Client: The target is a type II toxin-antitoxin system HicA family toxin from Betaproteobacteria: MSKKDKLLLRLIGPPAPKDFPWSDLLTVMGHCGFVHRCSGGSHFTFEHHSGFRFTVSRTHPGGILKAYQVRDVLEALTMVGALNGEERNG

The starting nanobody is: QVQLQESGGGLVQAGGSLRLSCAASGIFSSSNLVAWYRQTPGKQRERIAIILRNGRALYVDSVKGRFTISRDDAKNTMYLQMNSLIPEDTAVYYCNLILIEGREINYFWGRGTQVTVSS

The two are predicted to dock like this:
Amino acid sequence: MSKKDKLLLRLIGPPAPKDFPWSDLLTVMGHCGFVHRCSGGSHFTFEHHSGFRFTVSRTHPGGILKAYQVRDVLEALTMVGALNGEERNG
Amino acid sequence: QVQLQESGGGLVQAGGSLRLSCAASGIFSSSNLVAWYRQTPGKQRERIAIILRNGRALYVDSVKGRFTISRDDAKNTMYLQMNSLIPEDTAVYYCNLILIEGREINYFWGRGTQVTVSS
């Protein structure tokens, strides 16, 4: 299991993550096919290669995701099929 | 609300095999993630296998190549095939269902089934 897969699974839970760092979110989102742009120092727009976009605001410098942000991220990952992981061909 | 019940645990000799089953009494769809955890006394419960939505399975290194997680959505059942068992696999095994509906994430747990591997 890759380090990036371990981060994704930590984000998903159980248990629900309480101290998920912003830097680890950027790593997971890149792994899942998103690029990000930041405006105003705190507003991150994530765009999936399918064209799906959403925004998450970093609430504190060096911050940790809030529970509602984890849910927003997981919803976005579900919408783009990123929780499918890498294809395993038979 | 979803209820989960494990079965198939028991005593087995080292090198043997067991197949654990977990029956769900609620809605059990491909949009859910399914996983198996295990716990030994005095230690935290650990995730050993999970199926992602496209059917991709991920395993911890200690069980990779020996254990196979699977699901049968028509039967509302998930499975753990356990081969080449060793005494270190002795634990209570729990099935886990992760239900993601929009913004809501809910975790459901079975009651657990004991697996004991004798040398």

Consultant: All structures and outcomes here are computed predictions, with nothing measured in a lab.

Client: Numbering each chain sequentially, the first step puts histidine in place of binder Arg53, glycine in place of Leu58 and methionine in place of Ile105. What happens?

Consultant: In CDR2, Arg53 contacts target Thr78 and Leu83, while Leu58 covers target Asp5 and Leu9. CDR3's Ile105 grazes target Arg71 and Leu74. The swaps are predicted to impair binding severely. No reliable pose emerges, leaving the cause unclear, and the start remains the working design.

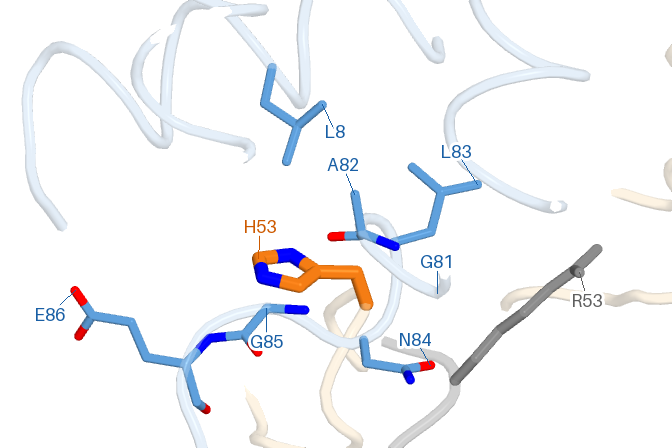
Histidine (orange) in place of Arg53 (gray), overlaid on the earlier pose near target Leu83 and Asn84 (blue). In every panel, a dashed line is a polar contact in that particular model; only those that persist from model to model count as bonds in the text.

Client: What about tyrosine in place of Leu58, alanine in place of Ile100 and arginine in place of Tyr107?

Consultant: Leu58 covers target Asp5 and Leu9. In CDR3, Ile100 brushes target Thr78 and Leu83, while Tyr107 hydrogen-bonds to the target's Ile12 backbone and lies against Gly13, Pro14 and Ala16. Affinity is expected to be greatly reduced. Without a dependable pose, no single swap can be blamed.

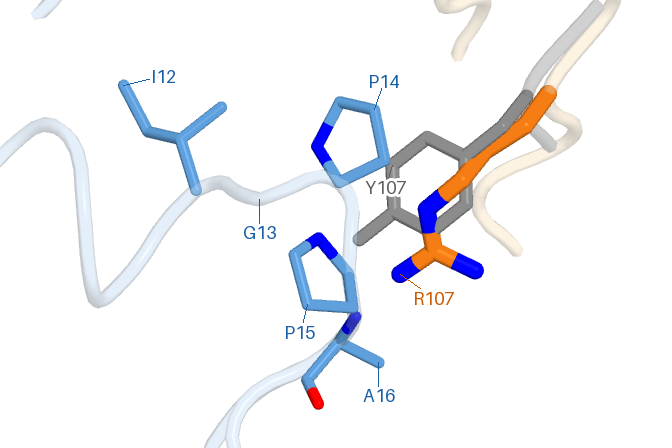
Arginine in place of Tyr107, overlaid on the earlier pose beside target Ile12 through Ala16.

Client: And just valine in place of Tyr107, the ring along that loop?

Consultant: This alone is predicted to impair binding sharply. Valine reaches only target Pro14, and binder Ile98 loses target Ile12. Tyrosine's broad surface and hydrogen bond probably anchor this region.

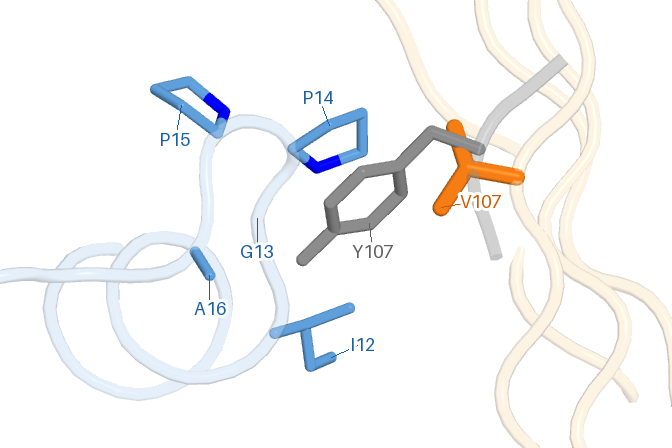
Valine in place of Tyr107, beside target Ile12 through Ala16.

Client: Next, tyrosine in place of Arg56 and arginine in place of Leu99?

Consultant: CDR2's Arg56 forms a salt bridge with target Asp5 and touches Gly85; CDR3's Leu99 has no lasting contact. The pair is expected to enhance affinity and enters the working design. Tyr56 keeps the Gly85 contact without the bridge, and Arg99 finds no steady partner, so the contacts don't explain the gain.

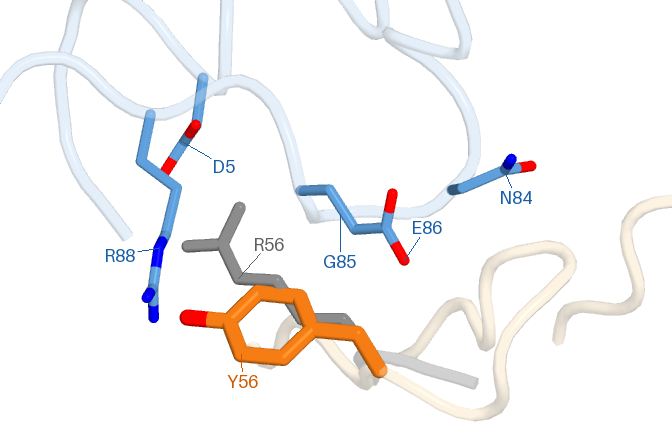
Tyrosine in place of Arg56, near target Asp5 and Gly85.

Client: How about alanine in place of Leu52, lysine in place of Asn54 and glutamine in place of Ile100?

Consultant: CDR2's Leu52 rests against target Leu83 and Asn84, Asn54 hydrogen-bonds to that asparagine's backbone, and Ile100 skims target Thr78 and Leu83. Binding is predicted to be badly impaired, with no trustworthy pose. Losing two hydrophobic side chains may be responsible.

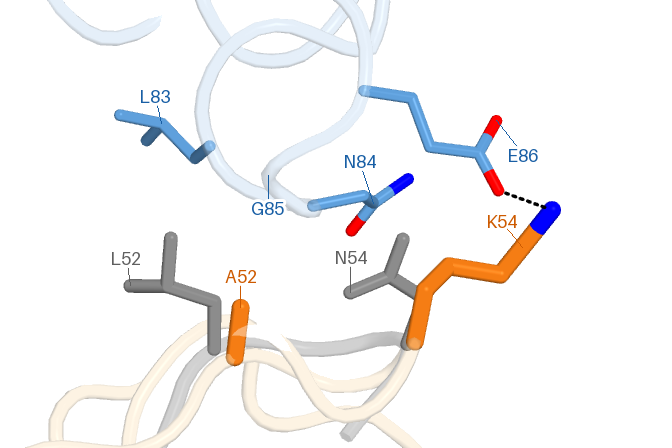
Lysine in place of Asn54 and alanine in place of Leu52, near target Leu83 and Asn84.

Client: What if the only swap is glycine in place of Asn54, removing the side chain that holds target Asn84?

Consultant: Expected affinity is about the same, so the working design stays. Gly54 makes no stable contact, suggesting that hydrogen bond is dispensable.

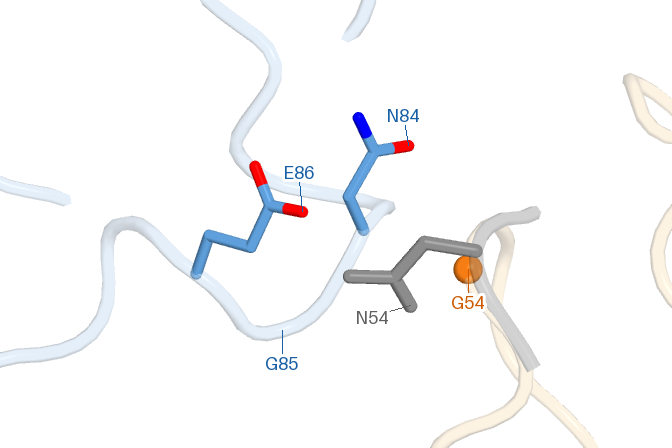
Glycine in place of Asn54, near target Asn84 through Glu86.

Client: And arginine in place of Leu58 with glycine in place of Ile98?

Consultant: Leu58 meets target Asp5 and Leu9; CDR3's Ile98 meets target Ile12 and Pro14. This step is predicted to impair binding. The nanobody sits differently, with Arg58 hydrogen-bonding to the target's Gly13 backbone and Gly98 grazing target Arg71 and Glu75. Lost hydrophobic contact is a plausible cause.

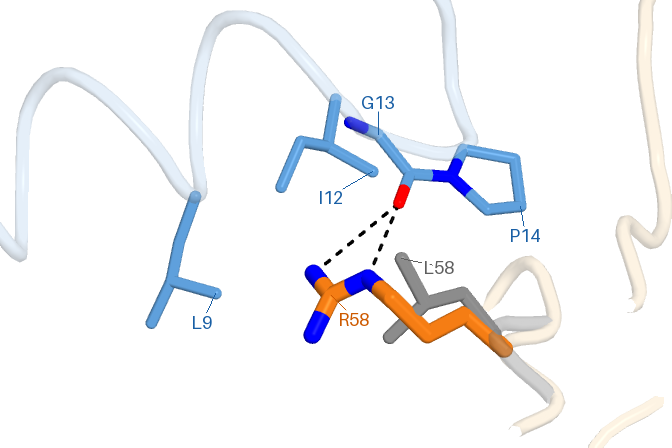
Arginine in place of Leu58 near target Leu9 and Gly13, with the old binder overlaid on the new pose.

Client: What of leucine in place of Ile50, proline in place of Leu52 and leucine in place of Ile105?

Consultant: CDR2's Ile50 touches target Leu9, Leu52 meets target Leu83 and Asn84, and Ile105 now touches target Ile12. A large reduction in affinity is expected. Leu50 and Pro52 keep those partners and Leu105 moves to target Leu74, but binder Arg53 and Asn54 lose their hydrogen bonds to the target backbone. Proline may distort CDR2.

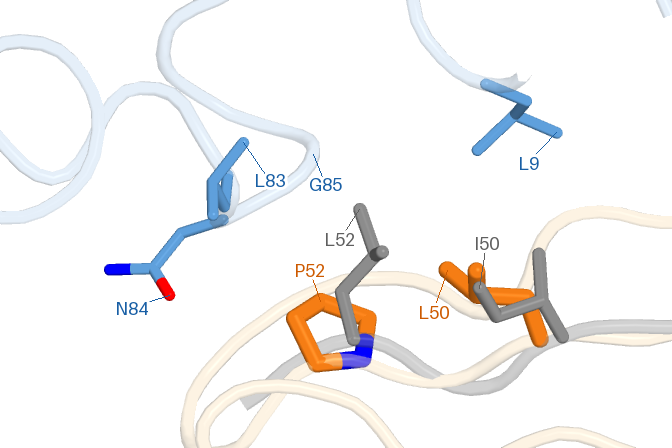
Proline in place of Leu52 and leucine in place of Ile50, near target Leu9, Leu83 and Asn84.

Client: Then arginine in place of Ser31, proline in place of Asn54 and glycine in place of Arg103?

Consultant: CDR1's Ser31 has no steady partner, and Asn54 bonds to target Asn84. CDR3's Arg103 pairs with target Asp72 but sits near the target's positive Arg71. Together the swaps are predicted to improve binding, and all are carried forward.

In a shifted pose, Arg31 forms a salt bridge with target Glu75, Pro54 touches target Glu86, and Gly103's backbone bonds to target Arg71. Binder Leu52, Arg53 and Tyr56 gain hydrogen bonds to target Asn84, Ala82 and Asp5 respectively, while bonds to target Leu9, Pro14 and Leu83 disappear. Better charge matching may help, though no swap earns credit alone.

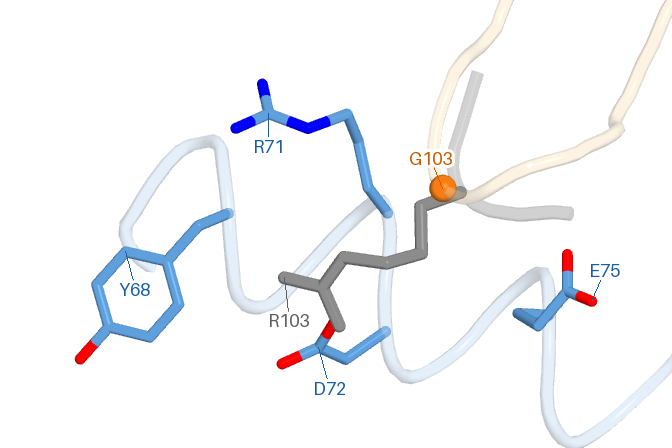
Glycine in place of Arg103, near target Arg71, Asp72 and Glu75.

Client: What about histidine in place of Ile50, leucine in place of Arg53 and tryptophan in place of Tyr59?

Consultant: These CDR2 residues respectively touch target Leu9, bond to Ala82 and brush Met1. The step is expected to reduce affinity greatly. His50 and Trp59 keep their partners, Leu53 only grazes target Asn84, and binder Leu52 and Ile98 lose hydrophobic contacts. Polar histidine may suit target Leu9 poorly.

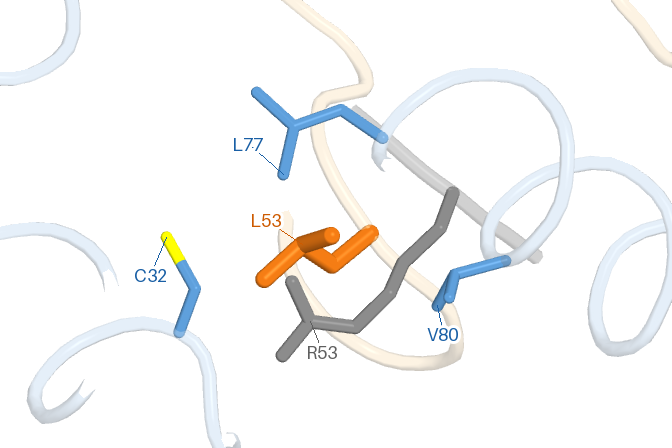
Leucine in place of Arg53, with target Cys32, Leu77 and Val80 and the old binder overlaid on the new pose.

Client: And serine in place of Arg53 alone, where the binder holds target Ala82?

Consultant: Predicted binding hardly changes, so arginine stays. Ser53 makes a backbone-to-backbone hydrogen bond with target Asn84, suggesting a long, charged side chain is unnecessary.

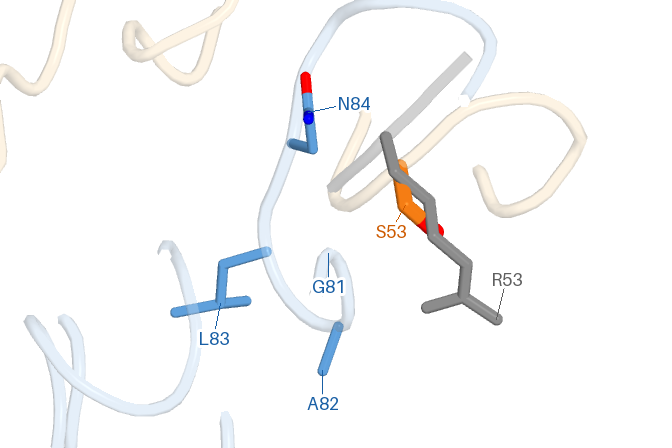
Serine in place of Arg53, near target Ala82 and Asn84.

Client: In CDR1, aspartate in place of Ser30 and lysine in place of Leu33?

Consultant: Ser30's backbone bonds to target Asn84, and Leu33 lies against target Ile12. The pair is predicted to impair binding heavily. Asp30 has no steady contact, Lys33 just reaches target Leu83, and CDR2 loses hydrogen bonds. A charge probably fits this hydrophobic patch poorly.

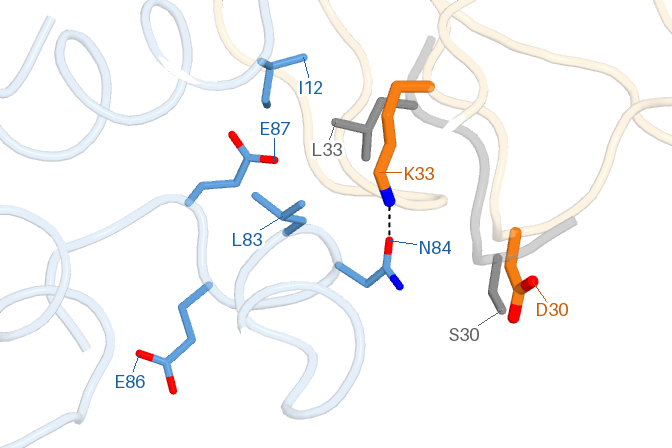
Aspartate in place of Ser30 and lysine in place of Leu33, near target Ile12, Leu83 and Asn84.

Client: How about serine in place of Gly103 and alanine in place of Ile105?

Consultant: Gly103 bonds to target Arg71, and Ile105 leans on target Arg71 and Leu74. Expected affinity holds level, and neither swap is kept. Ser103 preserves the backbone bond while Ala105 makes only faint contact, so isoleucine's bulk seems optional.

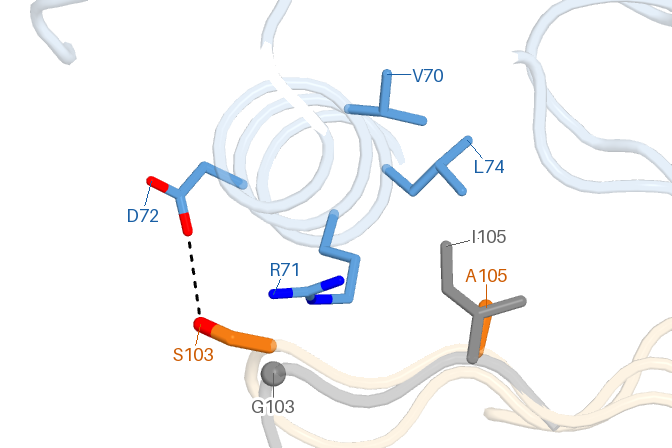
Serine in place of Gly103 and alanine in place of Ile105, near target Arg71 and Leu74.

Client: And glycine in place of Glu101?

Consultant: This CDR3 glutamate grazes target Glu75. The swap is expected to enhance affinity and joins the working design. Gly101 has no lasting contact, so the benefit may come from removing repulsion between negative charges.

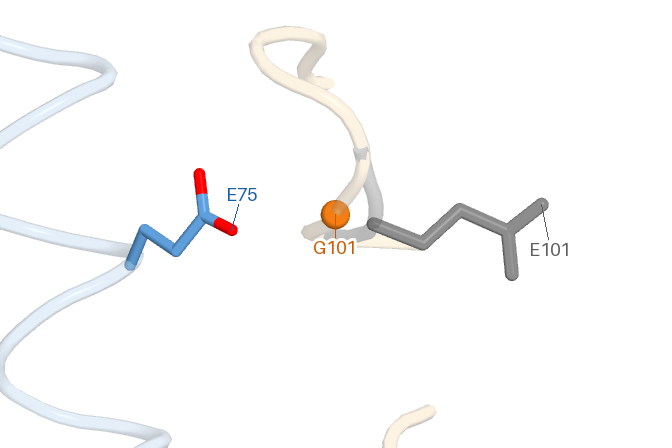
Glycine in place of Glu101, near target Glu75.

Client: What of arginine in place of Gly102, valine in place of Ile105 and aspartate in place of Asn106?

Consultant: Within CDR3, Gly102 skims target Glu75, Ile105 meets target Arg71 and Leu74, and Asn106 has no regular partner. Binding is predicted to stay similar, so none is adopted. Arg102 bonds to Glu75 through its own backbone, perhaps offsetting Val105 reaching only Arg71.

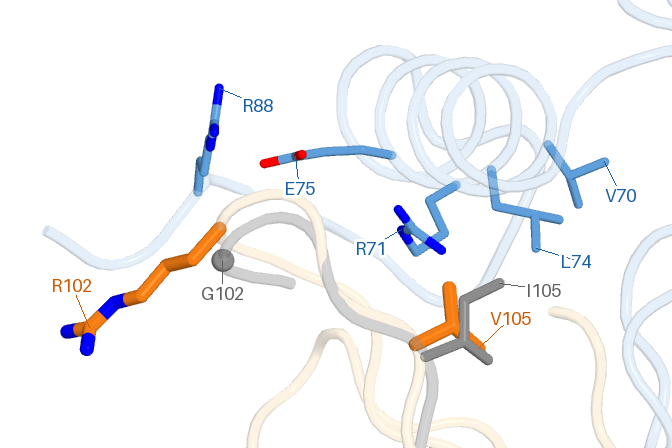
Valine in place of Ile105 and arginine in place of Gly102, near target Arg71, Leu74 and Glu75.

Client: Next, asparagine in place of Arg53, aspartate in place of Gly55 and aspartate in place of Asn106?

Consultant: Only Arg53 steadily engages the target, at Ala82. Little change in affinity is expected, and the working design stands. Asn53 keeps that hydrogen bond and neither aspartate finds a partner, which probably explains the tolerance.

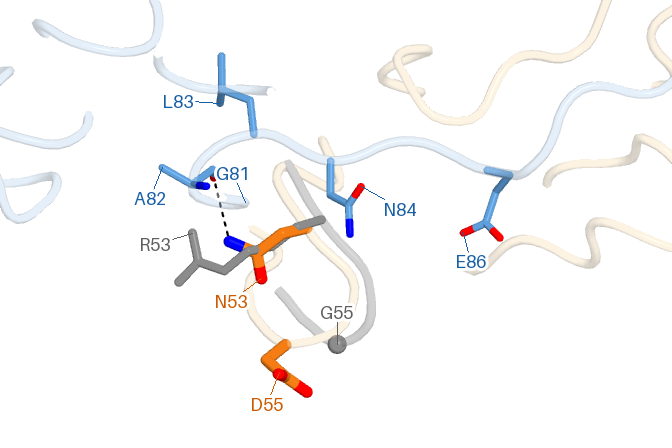
Asparagine in place of Arg53 and aspartate in place of Gly55, near target Ala82 and Asn84.

Client: And threonine in place of Asn96 with glycine in place of Ile105?

Consultant: CDR3's Asn96 touches target Pro14; Ile105 meets target Arg71 and Leu74. The pair is predicted to impair binding. Thr96 retains Pro14, but Gly105 loses contact, and binder Gly103 and Tyr107 lose bonds to target Glu75 and Ala16, despite gains elsewhere. Glycine may loosen CDR3, though threonine could contribute.

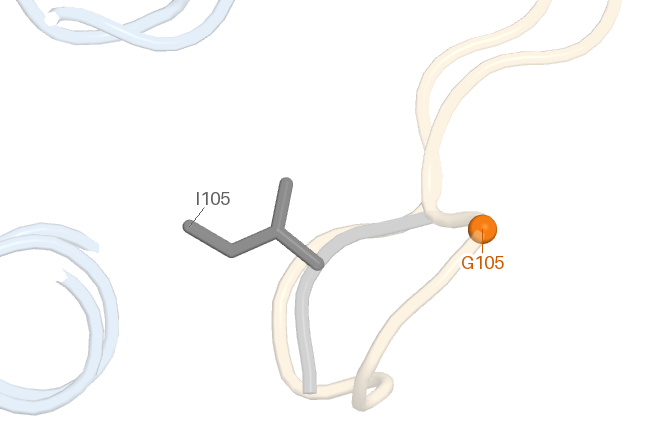
Glycine in place of Ile105, with the old binder overlaid on the new pose.

Client: What about tyrosine in place of Leu33 and valine in place of Leu58?

Consultant: Leu33 contacts target Ile12 and Asn84; Leu58 spans target Met1, Asp5 and Leu9. These swaps are expected to reduce affinity steeply. The pose shifts: Tyr33 meets target Ile12 and Thr78, Val58 retains only Leu9, and CDR2 loses bonds to target Ala82 and Asn84. The ring may be too bulky, or valine too short.

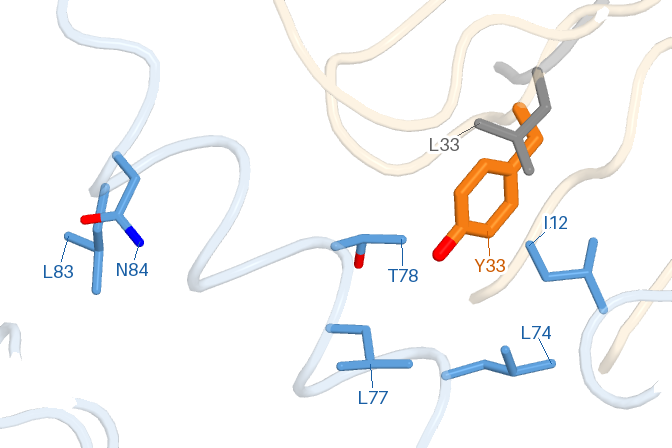
Tyrosine in place of Leu33, near target Ile12, Thr78 and Asn84.

Client: Which design is best overall?

Consultant: The working design with Arg31, Pro54, Tyr56, Arg99, Gly101 and Gly103 has a confidently modelled interface, and its swaps are predicted to improve binding greatly over the start: QVQLQESGGGLVQAGGSLRLSCAASGIFSSRNLVAWYRQTPGKQRERIAIILRPGYALYVDSVKGRFTISRDDAKNTMYLQMNSLIPEDTAVYYCNLIRIGGGEINYFWGRGTQVTVSS

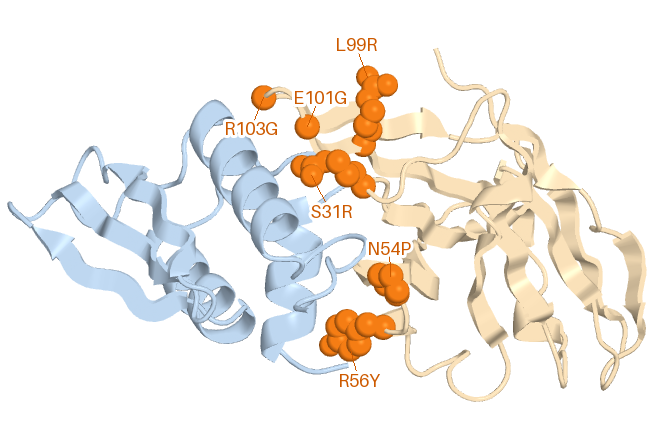
The final complex, with the target pale blue, the binder pale orange and changed side chains as orange spheres.

Client: So what does this target want from a binder?

Consultant: The predictions favor tyrosine at binder position 107, along the target's Pro14 loop, supported by Asn96 and framework Arg47 and Trp109. They also favor aliphatic side chains at binder 33, 50, 52, 58 and 98 against target Leu9, Ile12, Pro14 and Leu83, and at 100 against target Leu74 and Thr78, though that evidence comes from combined swaps.

CDR2 should keep hydrogen bonds to the target backbone around Ala82 and Asn84, with arginine, serine or asparagine serving at 53. Near target Arg71 and Glu75, the predictions favor small, uncharged residues at binder 101 and 103. They argue against like charges facing that helix, shrinking Tyr107 and, more tentatively, adding charge or bulk to the hydrophobic patch or trimming its side chains.